# Minibinder interface with a Pseudovibrio capsid cement protein

The target is a capsid cement protein from Pseudovibrio.

Target sequence: MQQFGLIKNFTSQGVTAKYRLIAPGTKGGHTKCAALDEKILGTSGVRGAKDGERLDVYLDGIRPVTFGGDVAFGDPLTSDAQGRAIKAEPASGVTIAIGGHAMCTATAGAVGDMHVLPGYITG

Starting binder sequence: SKEERERLISQLQINRENIERLKQTQRQLAKQVPPGSPEHQELERAYKIIIEMHQRHEKFLEKQLAAA

Modelled complex:
Amino acid sequence: MQQFGLIKNFTSQGVTAKYRLIAPGTKGGHTKCAALDEKILGTSGVRGAKDGERLDVYLDGIRPVTFGGDVAFGDPLTSDAQGRAIKAEPASGVTIAIGGHAMCTATAGAVGDMHVLPGYITG
Amino acid sequence: SKEERERLISQLQINRENIERLKQTQRQLAKQVPPGSPEHQELERAYKIIIEMHQRHEKFLEKQLAAA
């Protein structure tokens, strides 16, 4: 059963596709599609946004995301260059931003569930 | 510096809240599978690894804070 989670509305900087990882934009109230090594706030939903359009960003819960690589259940997820979720594999002692953890096993290109849990891990 | 200490304290709080959320989520998901099932064992194994990753980061932050 899906419950209402924390959702905030932002202005998109650039095009944001659906089901992507979302990073802070360069100014308040703005977000962008995440890229490599960026802080992750959450995910976009079933609709994307054009530059300057309003975008709902899901800040918690178990939410669909597009995978940019193969993932297994439980894998920590970070962003590729296009805001797709990939397995985070930080080298020993290296801290990396994550958006959460995979709640499915899937291949690159698939849409599947992630437990949205913005934060950091260290290898 | 004072700013670095405040940043580390904030990050540590977020990390600890995330560990608690992971434990809560594990308990909720465990209720959806039969006790002793392969699914229950996989869930337990996965969440042990997940929580350990965040506990490693917790220790990293504690060290940084002690040195700040």

All structures and outcomes here are model predictions, and none has been tested by experiment.

## The middle of binder helix 2

The first candidate, I49K, replaces an isoleucine in helix 2 that has no stable contact with the target. With I49K, predicted binding comes out stronger than for the starting design. Lys49 makes no stable contact either, so the contacts do not explain the gain. This candidate becomes the template, the best design so far and the basis for further mutations.

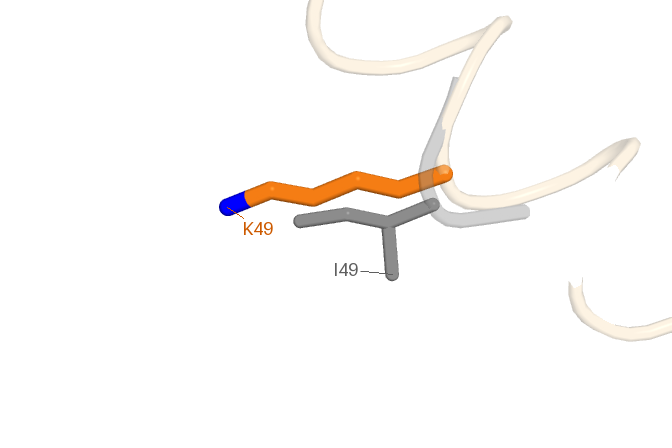
Close-up of I49K, with the old side chain gray and the new one orange; target residues, blue in these close-ups, are too distant to appear here. Here and below, any dashes link polar atoms that lie close in one sampled model; a bond that most other predictions lack is treated as absent in the text.

I50M changes the neighboring isoleucine, which rests against target Gly74 and His101. The mutation is predicted to help binding and is carried forward. Met50 touches the same residues, but its longer, more flexible side chain may fit this surface more closely.

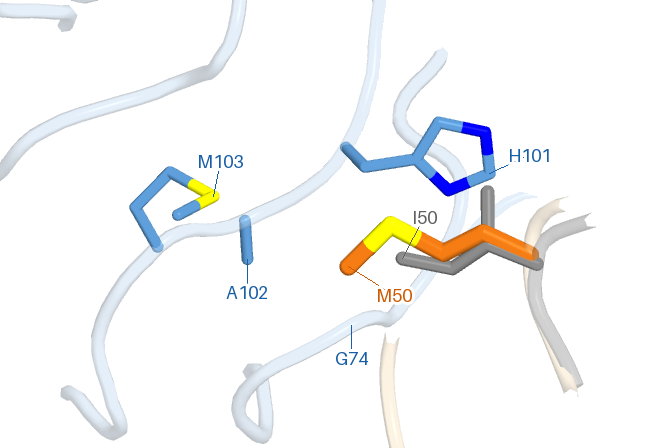
I50M with target Gly74, His101, Ala102 and Met103.

## Binder helix 1 at target Leu117

L22R alters a helix 1 leucine that lies against target Leu117. This variant is expected to bind far more weakly than the template. No reliable bound arrangement emerges, plausibly because a long, charged side chain is a poor match for a hydrophobic contact.

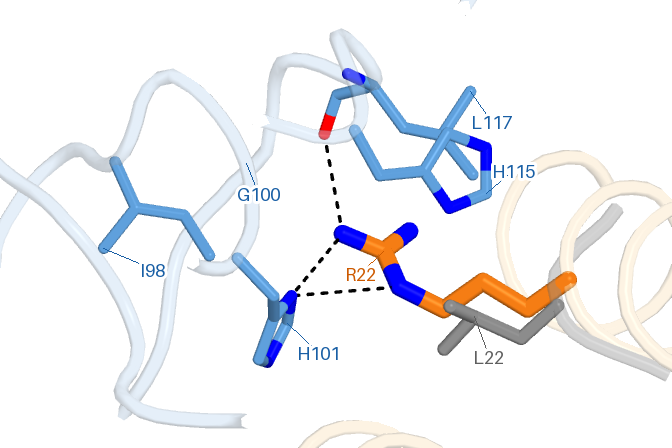
L22R with target Ile98, His101, His115 and Leu117.

R21E reverses the charge of an arginine that forms a salt bridge with target Asp60 and touches Leu117. With R21E, computed binding comes out about equal to the template's, and the mutation is not kept. Glu21 still touches Leu117 and now contacts and hydrogen-bonds to target His115, which may offset the lost bridge.

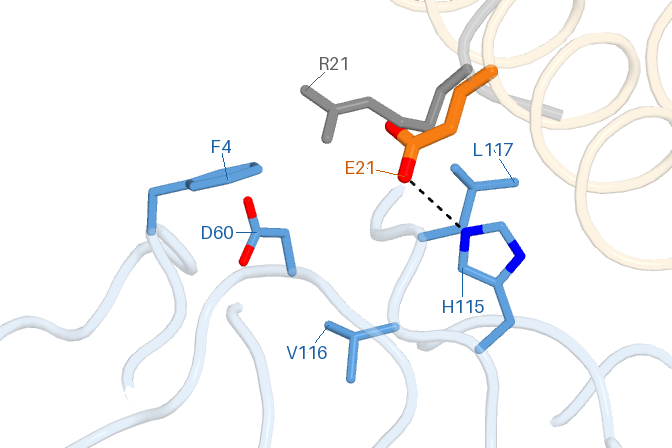
R21E with target Asp60, His115 and Leu117.

## The target's C-terminal region and nearby surface

Y47I/F60N changes two aromatic residues in helix 2: Tyr47 touches target Met103 and hydrogen-bonds to His115, while Phe60 covers target Thr122. The pair is predicted to hurt binding severely. Ile47 loses stable contact and Asn60 only grazes Thr122. Binder Thr25 gains a hydrogen bond to target His115 and binder Met53 reaches target Ile121, apparently without compensating. Either mutation could be responsible.

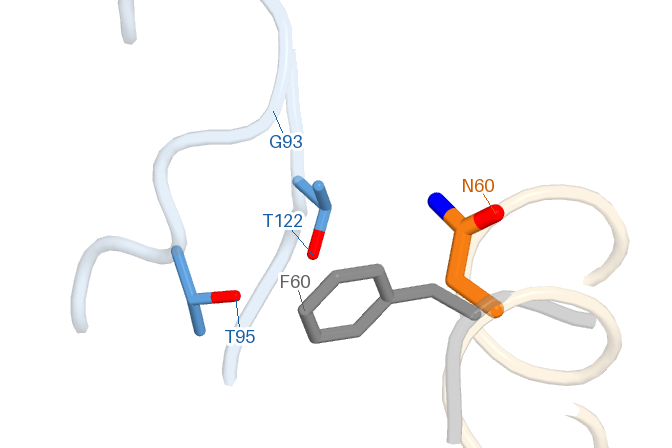
F60N with target Gly93, Thr95 and Thr122.

L22I/H57F alters the leucine on target Leu117 and a helix 2 histidine that lies against target Tyr120 and Ile121 and hydrogen-bonds to Thr122. This variant is expected to show much weaker binding than the template. Ile22 still meets Leu117, Phe57 spreads over target Thr95 and Tyr120 through Thr122, and binder Met53 reaches Ile121, but the hydrogen bond disappears. That loss or isoleucine's different branching may outweigh the extra packing.

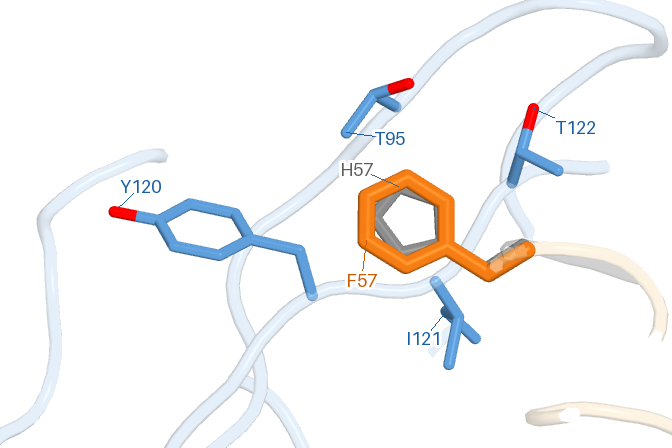
H57F with target Thr95, Tyr120, Ile121 and Thr122.

R21F places an aromatic ring where arginine meets target Asp60 and Leu117. With R21F, predicted binding comes out weaker than for the template. Phe21 keeps the Leu117 contact but, unlike glutamate, offers no polar interaction in place of the salt bridge, which may explain the difference.

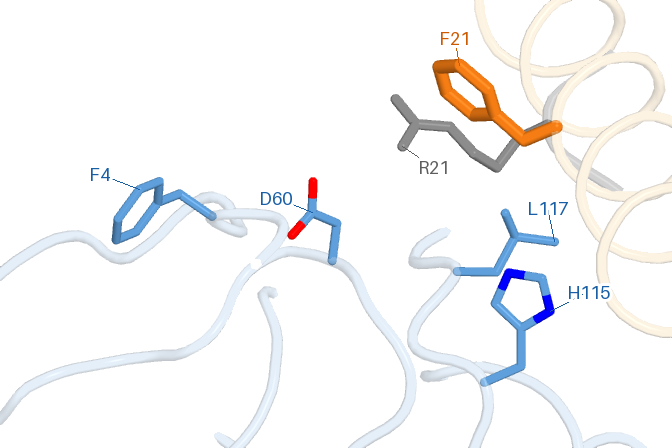
R21F with target Phe4, Asp60, His115 and Leu117.

H54Y/F60L changes a helix 2 histidine that hydrogen-bonds to target His101, along with the phenylalanine on target Thr122. In the model, the pair hurts binding greatly. Tyr54 keeps the hydrogen bond and packs against His101 and Leu117, and Leu60 stays on Thr122, but binder His57 loses target Tyr120. The larger tyrosine may displace the helix, although Leu60 could also contribute.

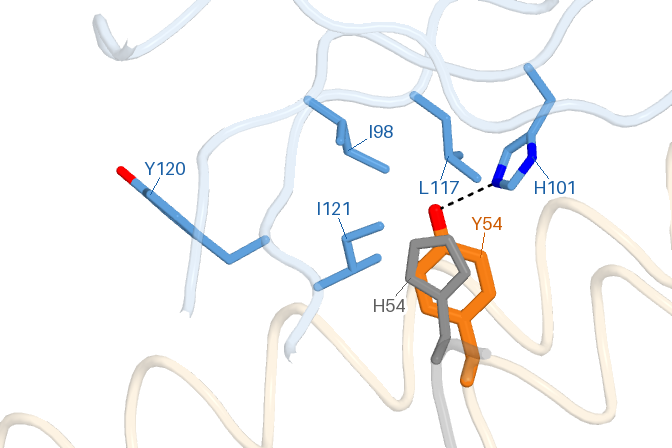
H54Y with target Ile98, His101, Leu117, Tyr120 and Ile121.

E42L/F60H replaces a helix 2 glutamate lying against target Phe73 and the phenylalanine on target Thr122. This variant is expected to bind on par with the template and is set aside. Leu42 hardly reaches Phe73, while His60 retains Thr122, suggesting that another flat ring can stand in for phenylalanine.

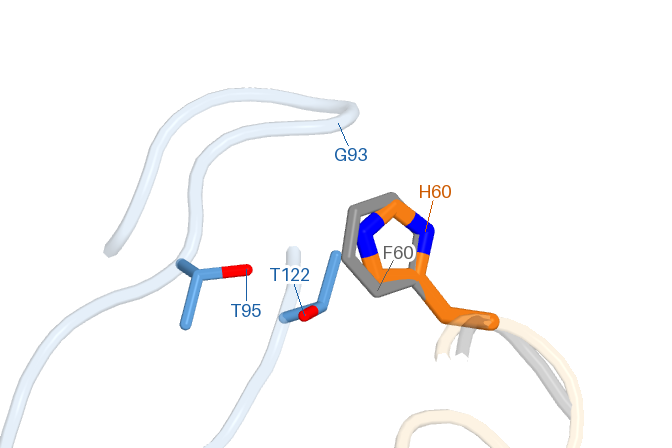
F60H with target Gly93, Thr95 and Thr122.

E42D/F60L revisits the same contacts with target Phe73 and Thr122. With this pair, computed binding comes out weaker than for the template. The shorter Asp42 loses Phe73, and Leu60 keeps Thr122. Binder Tyr47 shifts from target Met103 to Phe73, while binder Met53 and His54 reach target Ile121. Loss of the ring at position 60 is a possible cause, but it is not isolated here.

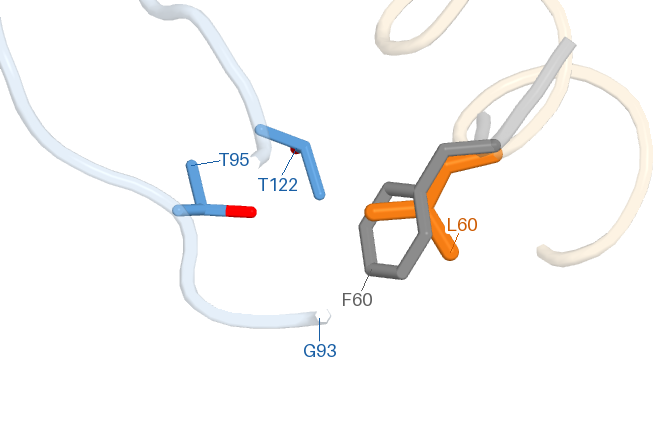
F60L with target Gly93, Thr95 and Thr122.

N18L replaces a helix 1 asparagine that touches target Leu117 and hydrogen-bonds to the backbone of Pro118. The mutation is predicted to hurt binding sharply. Leu18 preserves the packing but cannot donate a side-chain hydrogen bond, so that bond appears to be an important anchor.

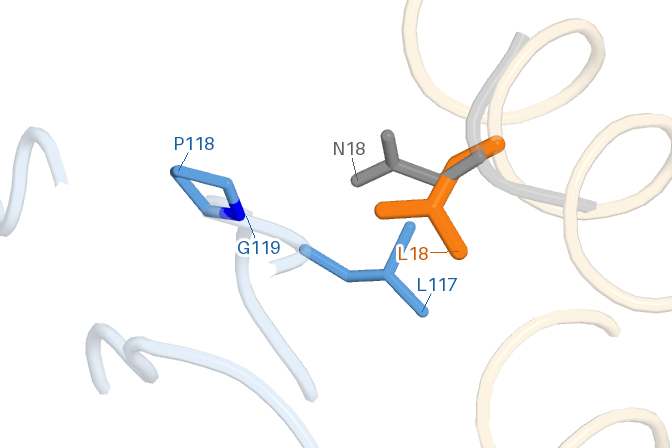
N18L with target Leu117, Pro118 and Gly119.

## Target Met103, Thr122 and Leu117

L43T/Y47H alters a helix 2 leucine that only brushes target Phe73 and the tyrosine that engages target Met103 and His115. This variant is expected to match the template in binding and is not adopted. Thr43 remains marginal and His47 has no stable contact, but binder Met50 now reaches Met103. The tyrosine's contacts therefore seem replaceable.

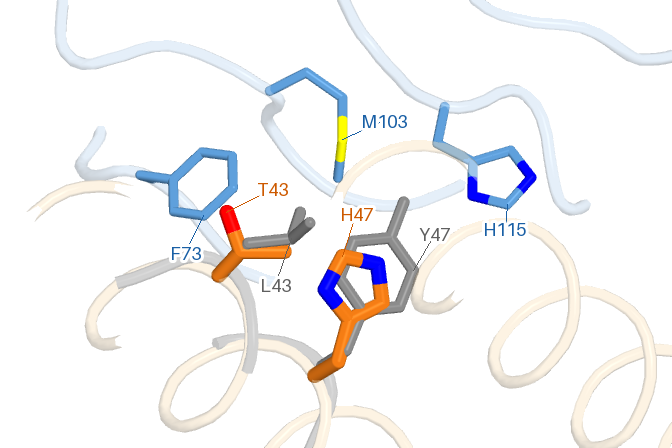
L43T/Y47H with target Phe73, Met103 and His115.

F60K changes only the phenylalanine on target Thr122. With F60K, predicted binding comes out weaker than for the template. Lys60 retains Thr122 and hydrogen-bonds to target Thr95 and the Gly93 backbone; binder His57 also gains Thr95, while binder Tyr47 loses target Met103. Exposed hydrogen bonds compete with water and may be worth less than a ring's packing.

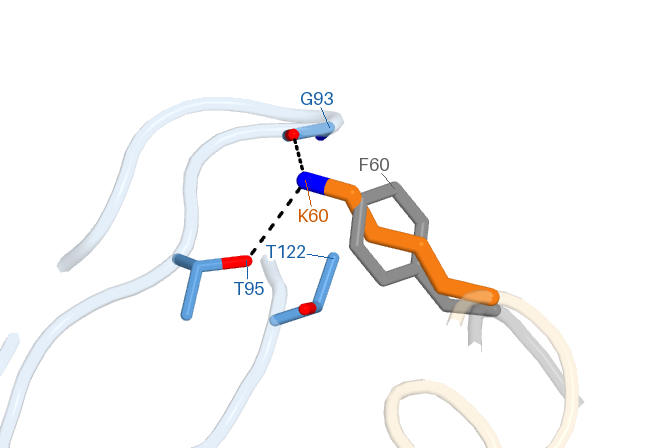
F60K with target Gly93, Thr95 and Thr122.

R21K/L22Q changes two binder residues on target Leu117, of which Arg21 also pairs with target Asp60. The combination is predicted to hurt binding heavily. Both new residues touch Leu117 and Gln22 hydrogen-bonds to target His101, but the salt bridge is gone. A polar group at position 22 is a plausible liability, though the effects cannot be separated.

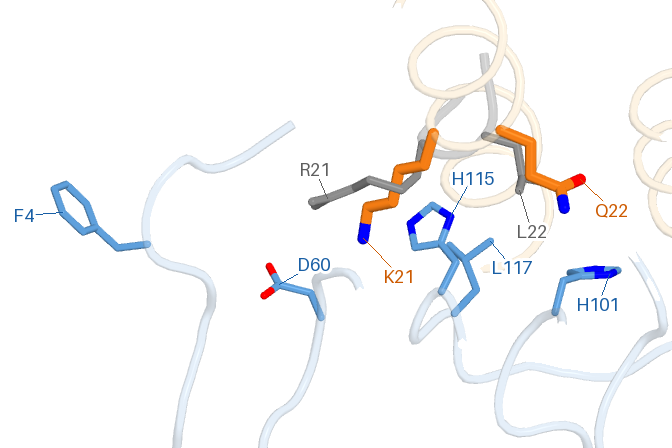
R21K/L22Q with target Asp60, His101, His115 and Leu117.

L29M/Y47M replaces a helix 1 leucine on target Ile62 and the tyrosine on target Met103 and His115. This variant is expected to bind about as well as the template, which is retained. Met29 moves to Met103 and Met47 makes no stable contact, while binder Thr25 hydrogen-bonds to His115 and binder Met50 reaches target Phe73. Other residues again appear to cover for the tyrosine.

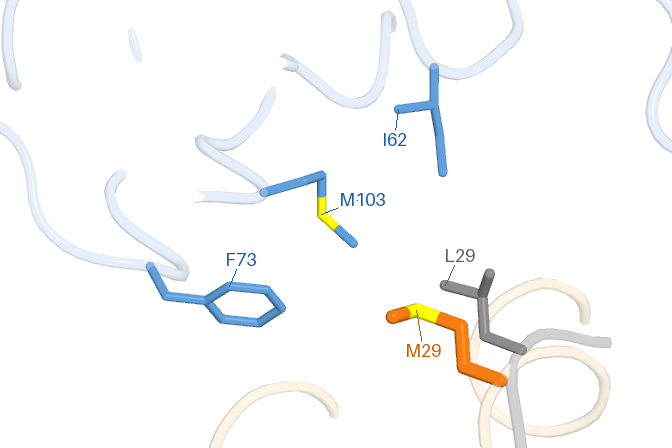
L29M with target Ile62, Phe73 and Met103.

## Target Pro118 and the surface around His101 and Phe73

I14H/M53Y changes a helix 1 isoleucine that scarcely touches target Pro118 and a helix 2 methionine on target Pro76. With this pair, computed binding comes out stronger, and it becomes the new template. His14 hydrogen-bonds to the Pro118 backbone, and Tyr53 spans target Pro76, His101 and Ile121. Binder Lys49 now touches target Gly74 and hydrogen-bonds to the Phe73 backbone, and binder Tyr47 packs against target His115. The added anchor and the broader ring could both contribute.

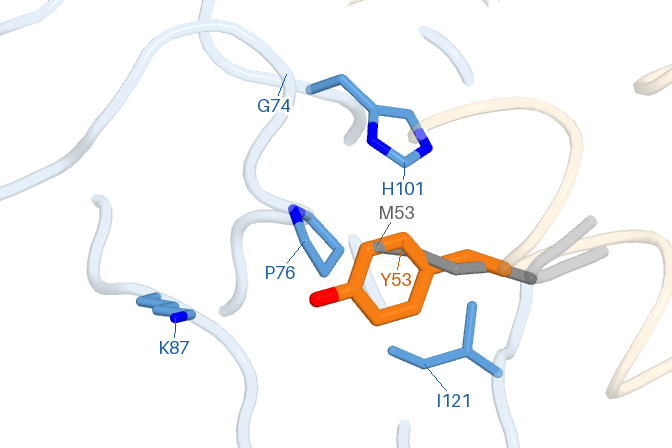
M53Y with target Gly74, Pro76, Lys87, His101 and Ile121.

L22W enlarges the leucine on target Leu117. The mutation is predicted to hurt binding drastically. As with arginine, the model finds no dependable complex, suggesting that the site limits size even for a hydrophobic side chain.

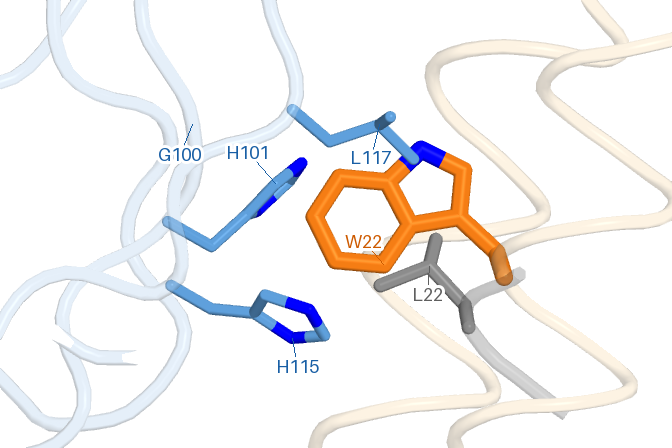
L22W with target Gly100, His101, His115 and Leu117.

M50S shortens the methionine lying across target Phe73, Gly74 and His101. This variant is expected to show weaker binding than the template. Ser50 touches and hydrogen-bonds to His101 but loses Phe73 and Gly74. Binder Tyr47 gains His101, while binder Tyr53 and His54 lose it, and His54 also leaves target Leu117. Methionine's bulk probably fills the interface and supports its neighbors.

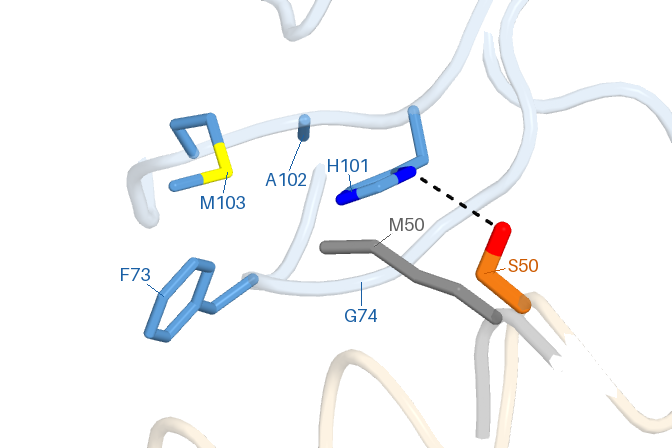
M50S with target Phe73, Gly74, His101, Ala102 and Met103.

E42K reverses the charge of the glutamate against target Phe73. With E42K, predicted binding comes out about equal to the template's, and the mutation is not kept. Lys42 makes only slight contact with Phe73, so charge appears to matter little at this edge.

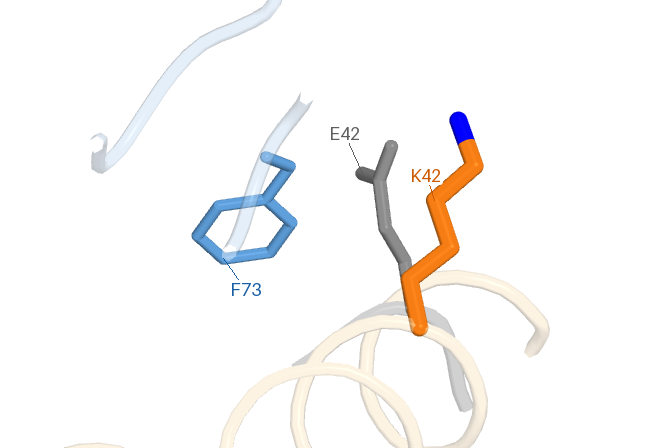
E42K with target Phe73.

## The complete interface

The best design carries I14H/I49K/I50M/M53Y and is predicted to bind far more strongly than the starting design, with a confidently modelled interface.

Final binder sequence: SKEERERLISQLQHNRENIERLKQTQRQLAKQVPPGSPEHQELERAYKKMIEYHQRHEKFLEKQLAAA

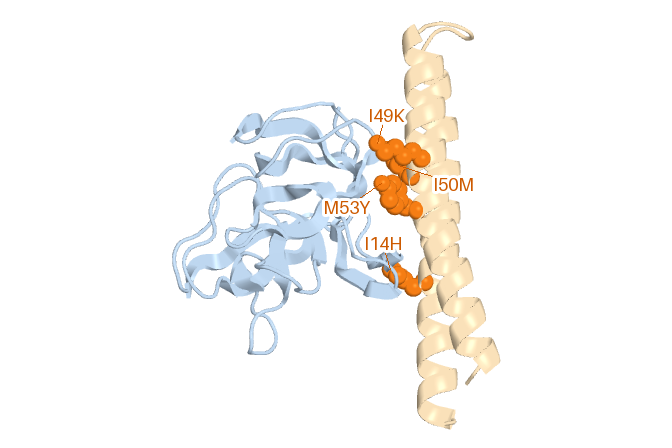
The final complex, with the target pale blue, the binder pale orange and side chains that differ from the start as orange spheres.

On helix 1, the predictions favor leucine at position 22 against target Leu117 and hydrogen-bond donors facing the Pro118 backbone: Asn18 and, less certainly, His14. Position 21 accepts arginine or glutamate better than phenylalanine.

On helix 2, they favor a long hydrophobic residue, Met50, across target Phe73, Gly74 and His101, with Tyr53 spanning Pro76, His101 and Ile121. Lysine suits position 49 and forms a salt bridge with target Asp75 in the final model. Binder His54 and His57, which hydrogen-bond to target His101 and Thr122 respectively, seem worth keeping, although each was changed only alongside another mutation. Position 60 appears to prefer a ring over Thr122, whereas positions 42, 43 and 47 tolerate some variation.

The predictions argue against bulky or charged residues at position 22, loss of the donor at 18, a small side chain at 50, and trading hydrophobic packing for extra hydrogen bonds at 50 or 60.